# Editing a minibinder for a DUF309 protein

How can a small helical protein cover a greasy patch while also satisfying the charges around it? This site, on a DUF309 domain-containing protein from Arcobacteraceae, sets valines, leucine, methionine and aromatic rings among acidic and basic side chains. The binder faces it with two helices joined by a loop.

Target sequence: MDINLQLEEIILLLDQNKFVESHDIFEELWRKYKNNESTRKESFILKAFVNGSVSIELYKMQRFEHCSNVWNTYKKYEYLIDEIDSLNKKNYQKIKEIIYEKREKTIK

Starting binder: SERRREEIREIIERIEFLLRFMRFLLEDMGDDSDLDDNADNERLFRDSLRITEEELEELRRVMQ

Structure prediction before any mutation:
């Protein structure tokens, strides 16, 4: 089972800074993937992306301790993107790039 | 004022976003995946929500 169409929608939403809309899709995909043994490992990647995108919004809210804590969760699971053998891998890599881009623009 | 009304709208949007993240966090905690991390995240989330709600209450008081 792959989710590339949904991930491509997320990529467009993140590029437009529509973090609420992207969060709703991430959560839906995470819930679907965590309940299936064959996709459970990728659900941690989706959880990382939720935390990564939320960290950006927390920084804008000046909740810096909370931002740092949530970013640590992103960093905890980020390595799985390189380890998984999945049709979704290319889009995970794109989302990672966007999260770093948006974070750098927000923090600077 | 019109500026004050926009500030309130922005704060409400931040509260709604924090509530979405809280929903995600509570569901994740139910799966028992990283309980220690989730406990810190829940405390920090509750603090962020409380601070944002206090900002809203102050703005509403000033606007009358």
């Amino acid at each position: 089972m792959d989710i590339n169409l949904q991930l491509e929608e997320i990529i467009l939403l993140l590029d437009q800074n529509k973090f609420v809309e992207s969060h709703d899709i991430f959560e839906e995909l995470w819930r679907k993937y965590k309940n299936n043994e064959s996709t459970r490992k990728e659900s941690f990647i989706l959880k990382a992306f939720v935390n990564g995108s939320v960290s950006i919004e927390l920084y804008k809210m000046q909740r810096f301790e909370h931002c740092s804590n949530v970013w640590n969760t992103y960093k905890k699971y980020e390595y799985l993107i390189d380890e998984i053998d999945s049709l979704n891998k290319k889009n995970y890599q794109k989302i990672k790039e966007i999260i770093y881009e948006k974070r750098e623009k927000t923090i600077k | 004022s019109e500026r004050r009304r926009e500030e309130i709208r922005e704060i409400i949007e931040r509260i709604e976003f924090l509530l979405r993240f809280m929903r995600f966090l509570l569901e994740d905690m139910g799966d028992d995946s990283d309980l220690d991390d989730n406990a810190d995240n829940e405390r920090l989330f509750r603090d962020s929500l409380r601070i944002t709600e206090e900002e809203l209450e102050e703005l509403r008081r000033v606007m009358q």

Nothing here is measured in a lab: the structures are predictions, and each effect is judged from the computed interface. Every edit is made in the binder, and each variant is compared with the parent sequence, the best design up to that point.

## 1. What does asparagine 41 to aspartate do?

In the second helix, Asn41 only grazes the target's Asn69 and Val70. The edit is predicted to impair binding. The variant cannot be placed on the target with confidence, perhaps because a charge is costly beside a nonpolar valine.

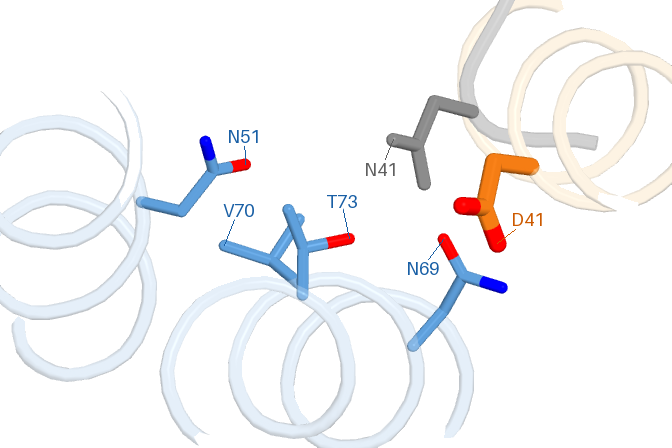
Asparagine 41 to aspartate near the target's Asn69 and Val70, with the old side chain gray, the new one orange and the target blue. These views use one predicted model apiece and draw its polar contacts as dashes; the text follows the consensus of the predictions, so the two can differ.

## 2. How do serine 33 to aspartate and isoleucine 51 to leucine fare together?

Ser33, in the loop, brushes the target's Phe44, while Ile51 rests on the target's Arg63. The modelled interaction gets much stronger, and both edits enter the parent sequence. Asp33 lies against Phe44 and forms a salt bridge with the target's Arg40, and Leu51 extends to the target's His66. Either the charge pairing or the broader packing could be responsible.

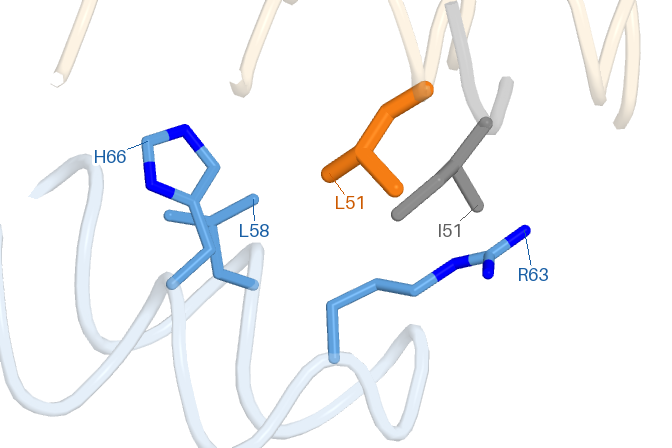
Isoleucine 51 to leucine beside the target's Leu58, Arg63 and His66.

## 3. What follows from glutamate 27 to phenylalanine?

The binder's Glu27 sits near the target's own Glu27, a like charge, but also touches the target's Trp30 and pairs with its Arg31. This variant ranks far worse. Phe27 finds no lasting contact and the binder shifts, suggesting that the salt bridge outweighs the repulsion.

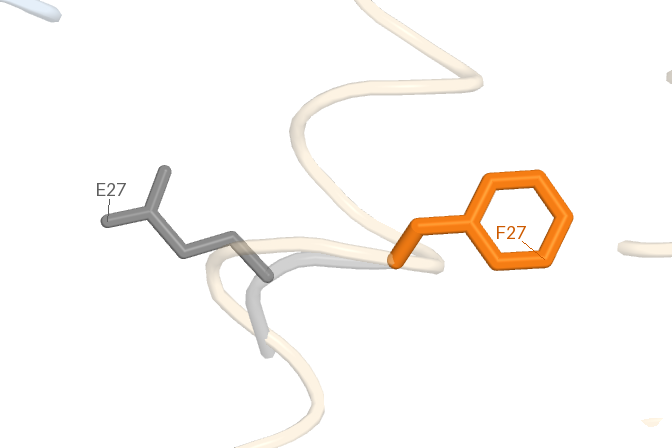
Glutamate 27 to phenylalanine, with no target residue near enough to draw.

## 4. Does arginine 43 to serine matter?

Arg43 makes only glancing contact with the target's Asn69. The edit is predicted to be harmless but brings no gain, so the parent sequence stays. Ser43 has no steady partner, and there was probably little to lose.

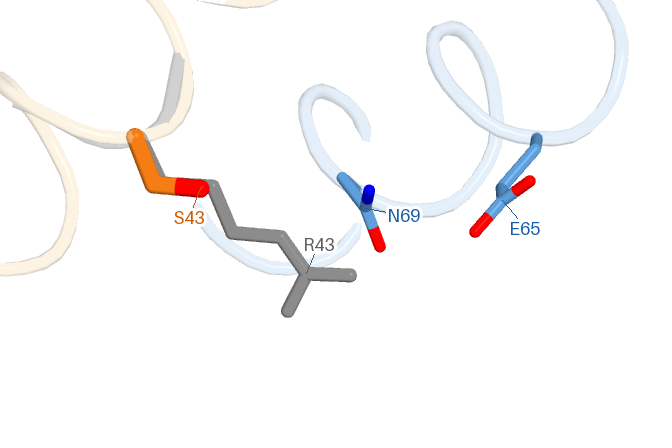
Arginine 43 to serine near the target's Glu65 and Asn69.

## 5. What about aspartate 33 to glutamate?

Asp33 packs against the target's Arg40 and Phe44 and pairs with the arginine. The edit is predicted to weaken binding sharply. Glu33 keeps the salt bridge but loses the packing, and the binder's Leu35 and Asp36 lose contacts too. The extra carbon may keep the loop from settling close.

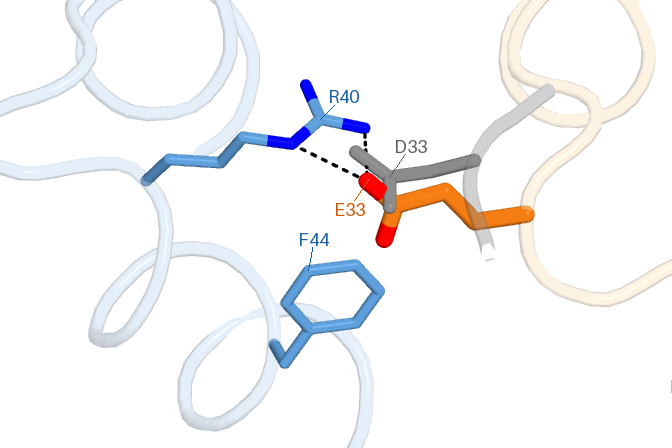
Aspartate 33 to glutamate beside the target's Arg40 and Phe44.

## 6. What happens with arginine 20 to serine?

Arg20, in the first helix, lies across the target's Val20 and His23 and forms a salt bridge with its Asp24. The edit is predicted to improve binding and joins the parent sequence. Ser20 hydrogen-bonds to the target's Glu27, while the binder's Phe17 gains the target's Met61 and the binder's Asp37 bonds to the target's Tyr77. A smaller side chain may let the helix seat better.

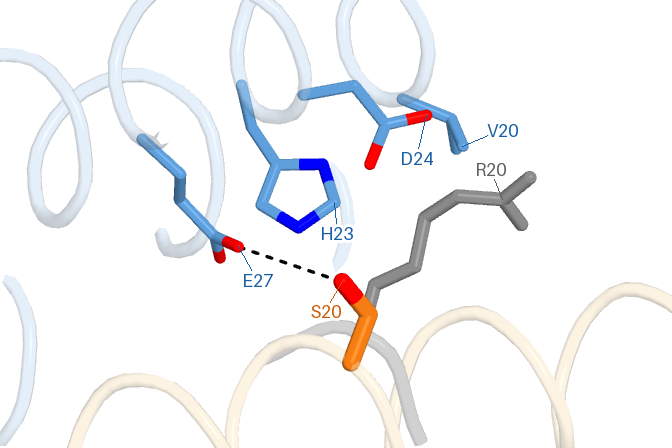
Arginine 20 to serine among the target's Val20, His23, Asp24 and Glu27.

## 7. How does phenylalanine 17 to isoleucine fare?

Phe17 spreads over the target's Val20, His23, Val54, Glu57 and Met61. The variant ranks far worse, and no reliable placement emerges. Isoleucine may cover this broad patch poorly, though there are no contacts to confirm it.

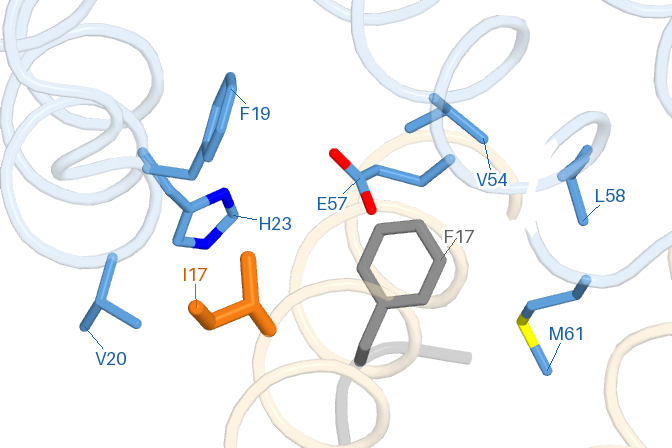
Phenylalanine 17 to isoleucine near the target's Val20, Val54, Glu57 and Met61.

## 8. What do phenylalanine 24 to alanine and glutamate 55 to aspartate do?

Phe24 nestles among the target's Glu27, Trp30, Lys47 and Val50, and Glu55 pairs with the target's Arg63. Together the edits are predicted to be very harmful. Asp55 keeps its salt bridge, whereas Ala24 no longer reaches Lys47 or Val50. Lost packing is the likelier cause, though neither edit is tested alone.

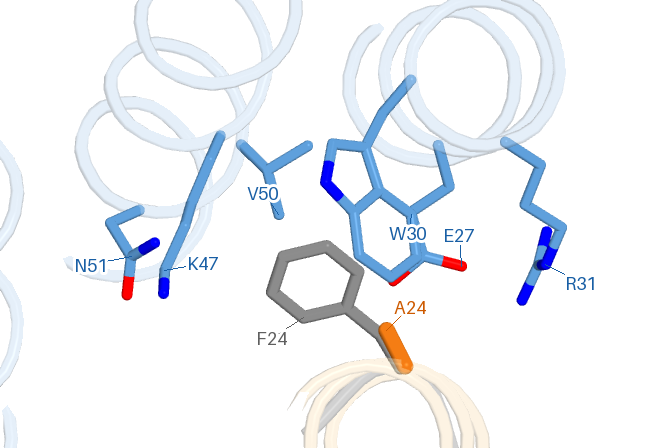
Phenylalanine 24 to alanine among the target's Glu27, Trp30, Lys47 and Val50.

## 9. What comes of leucine 51 to threonine?

Leu51 leans on the target's Arg63 and His66. The modelled interaction gets much weaker. Thr51 touches only Arg63 and the binder moves, so reaching the histidine ring with a nonpolar side chain seems to help hold the second helix.

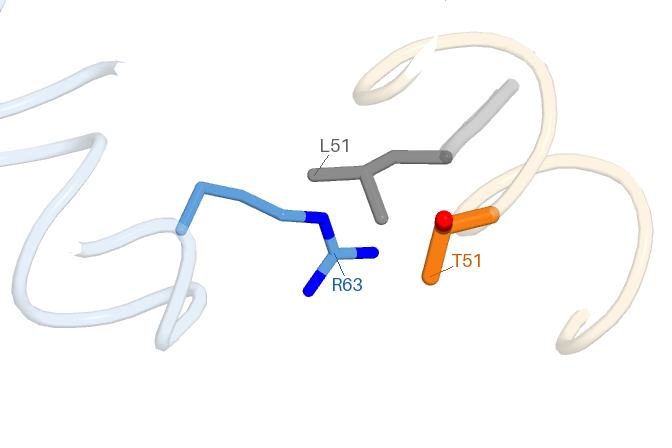
Leucine 51 to threonine beside the target's Arg63.

## 10. What is the effect of leucine 18 to phenylalanine?

Leu18 skims the target's Leu58 and Met61. The edit is predicted to impair binding severely, leaving no trustworthy model of the complex. Although the neighbours are nonpolar, there may be no room for a rigid ring.

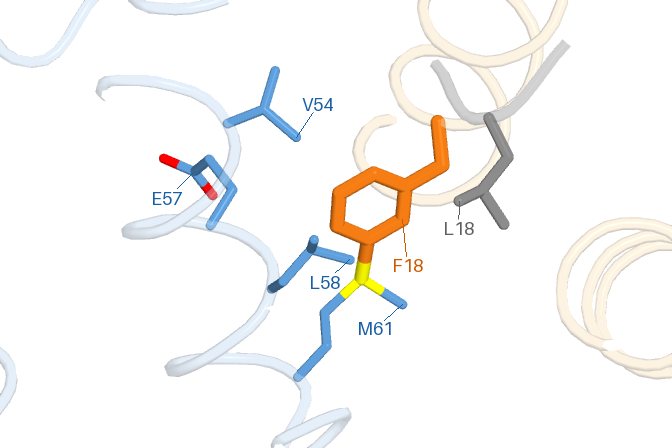
Leucine 18 to phenylalanine near the target's Leu58 and Met61.

## 11. How do phenylalanine 17 to valine and phenylalanine 21 to leucine combine?

Phe17 covers the patch from the target's Val20 to its Met61, and Phe21 contacts the target's Val50, Asn51, Val54 and Val70. The variant ranks about the same and is not carried forward. Val17 meets the target's Phe19, Glu57 and Met61, Leu21 keeps Val54, and the binder's Leu18 settles on Met61. Such repacking may compensate, but the contacts do not explain why this pair is tolerated when Ile17 is not.

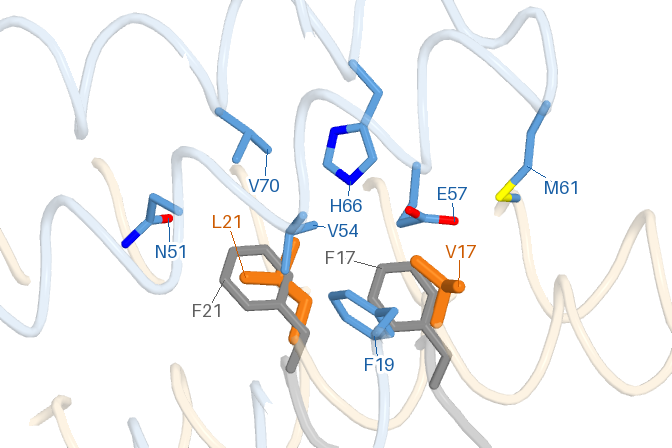
Phenylalanine 17 to valine and phenylalanine 21 to leucine near the target's Phe19, Val54 and Met61.

## 12. And phenylalanine 17 to lysine with aspartate 32 to glycine?

Phe17 occupies its largely nonpolar patch, while Asp32 pairs with the target's Lys47. Binding is predicted to weaken greatly. The binder shifts, Lys17 retains only the target's Val20, and Gly32 merely brushes the target's Arg40 and Phe44. Poorer packing, the lost salt bridge or a floppier loop could each contribute.

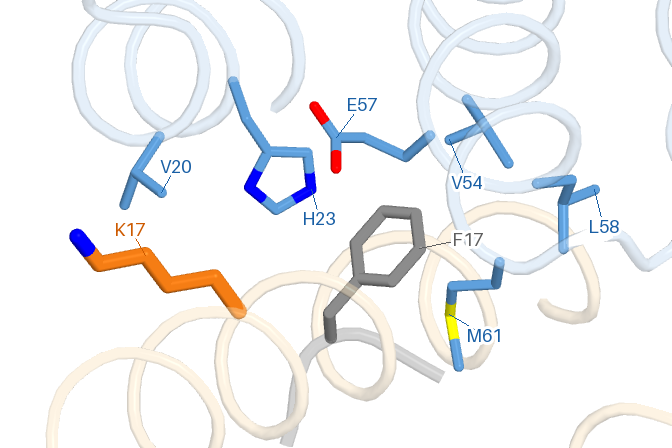
Phenylalanine 17 to lysine near the target's Val20, Val54 and Met61.

## 13. What do phenylalanine 21 to tyrosine and leucine 44 to asparagine bring?

Phe21 sits by the target's Asn51 and neighbouring valines, and Leu44 touches the target's His66, Asn69 and Val70. Predicted binding is essentially unchanged, and the parent sequence stands. Tyr21 keeps the valines and hydrogen-bonds to Asn51, while Asn44 keeps Val70 and bonds to the target's Thr73. These bonds may offset the reduced packing.

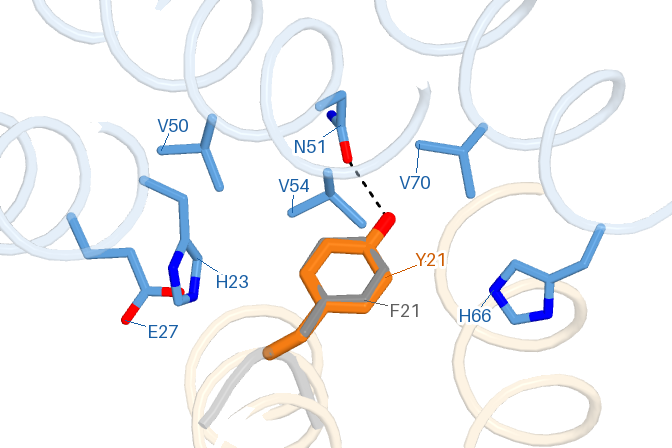
Phenylalanine 21 to tyrosine among the target's Val50, Asn51, Val54 and Val70.

## 14. Where do serine 20 to lysine and aspartate 37 to tyrosine lead?

Ser20 bonds to the target's Glu27, and Asp37 engages the target's Lys76 and Tyr77. The pair ranks far worse. Lys20 forms a salt bridge with the target's Asp24, but Tyr37 has no stable contact and the binder shifts. Renewed bulk at position 20 and the missing acid at 37 are both plausible causes.

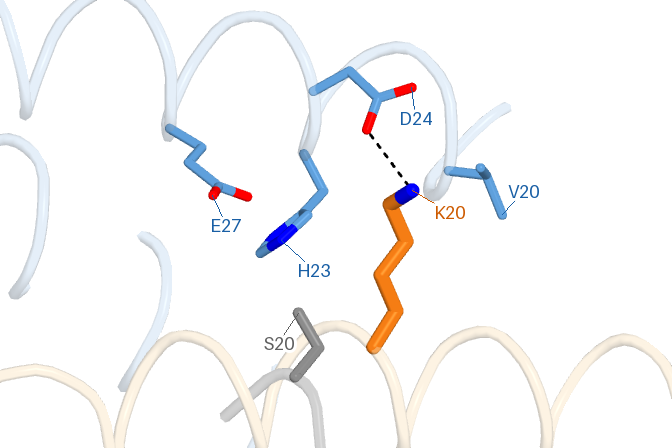
Serine 20 to lysine near the target's His23, Asp24 and Glu27.

## 15. What does aspartate 37 to asparagine change?

Asp37 forms a salt bridge with the target's Lys76, and both packs against and hydrogen-bonds to its Tyr77. The edit is predicted to be harmful. Asn37 keeps only the hydrogen bond. Since the two side chains are similar in shape, the charge is probably what counts.

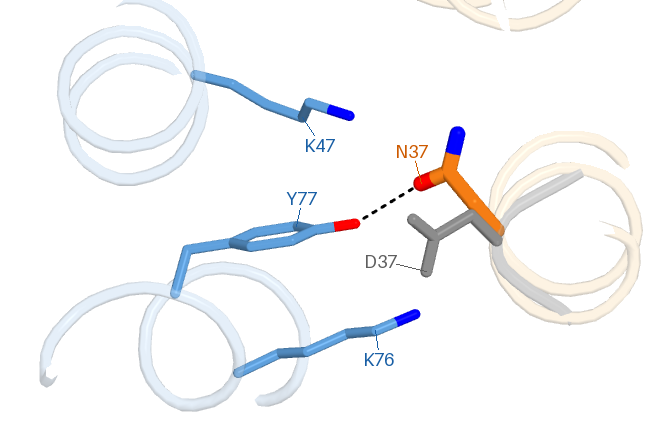
Aspartate 37 to asparagine near the target's Lys47, Lys76 and Tyr77.

## 16. How does serine 20 to threonine compare?

Ser20 offers its hydroxyl to the target's Glu27. The modelled interaction stays about as strong, and serine is retained. Thr20 trades the hydrogen bond for contact with the target's His23, so small size may matter more than that particular bond.

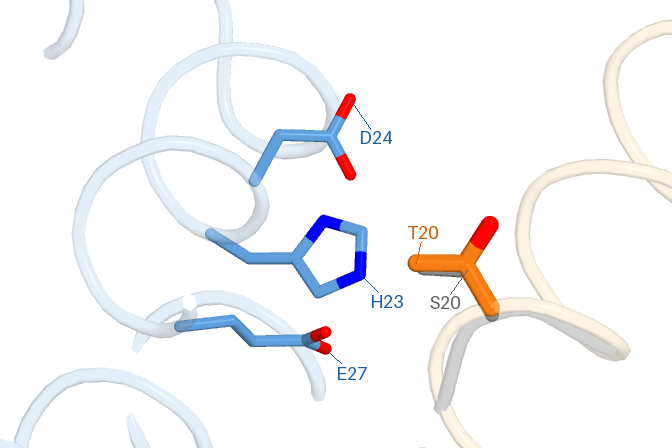
Serine 20 to threonine beside the target's His23, Asp24 and Glu27.

## 17. What results from serine 20 to glutamate?

Ser20 bonds to the target's Glu27, close to its Asp24. This variant ranks far worse, and its position on the target is uncertain. A longer, negative side chain is likely repelled by those acids.

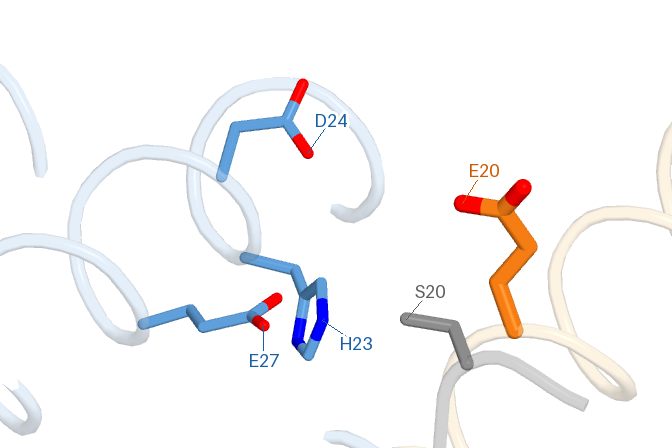
Serine 20 to glutamate beside the target's His23, Asp24 and Glu27.

## What does this target want from a binder?

The best design is variant 6, which carries serine 33 to aspartate, isoleucine 51 to leucine and arginine 20 to serine. It ranks far better than the start, with a confidently predicted interface.

Final binder: SERRREEIREIIERIEFLLSFMRFLLEDMGDDDDLDDNADNERLFRDSLRLTEEELEELRRVMQ

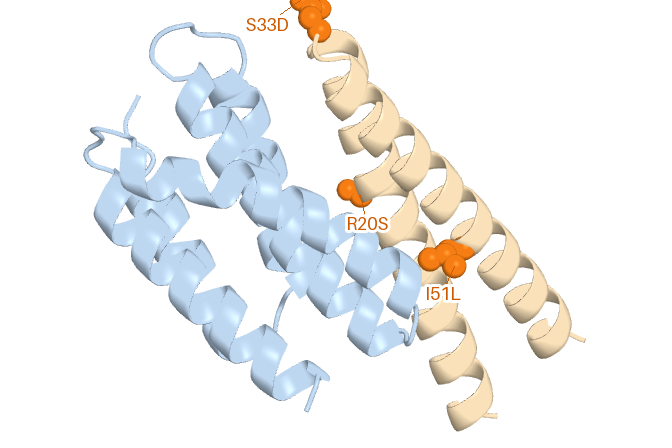
The final complex, with the target pale blue, the binder pale orange and the changed side chains as orange spheres.

The predictions favor nonpolar packing from binder positions 17, 21 and 24 over the target's valines, Met61 and Trp30. Phenylalanine serves at each, although Val17 with Leu21, or Tyr21 with Asn44, ranks similarly. Position 20 suits a small serine or threonine, and position 51 a leucine that reaches the target's Arg63 and His66.

Around this core, the predictions favor acids facing the target's basic residues, notably the binder's Glu27 at Arg31 and its Asp37 at Lys76. Aspartate is preferred to glutamate at position 33, although its salt bridge to the target's Arg40 does not persist in the final model.

They argue against phenylalanine at binder positions 18 or 27, isoleucine alone at 17, long charged side chains at 20, aspartate at 41, threonine at 51 and removing the charge at 37.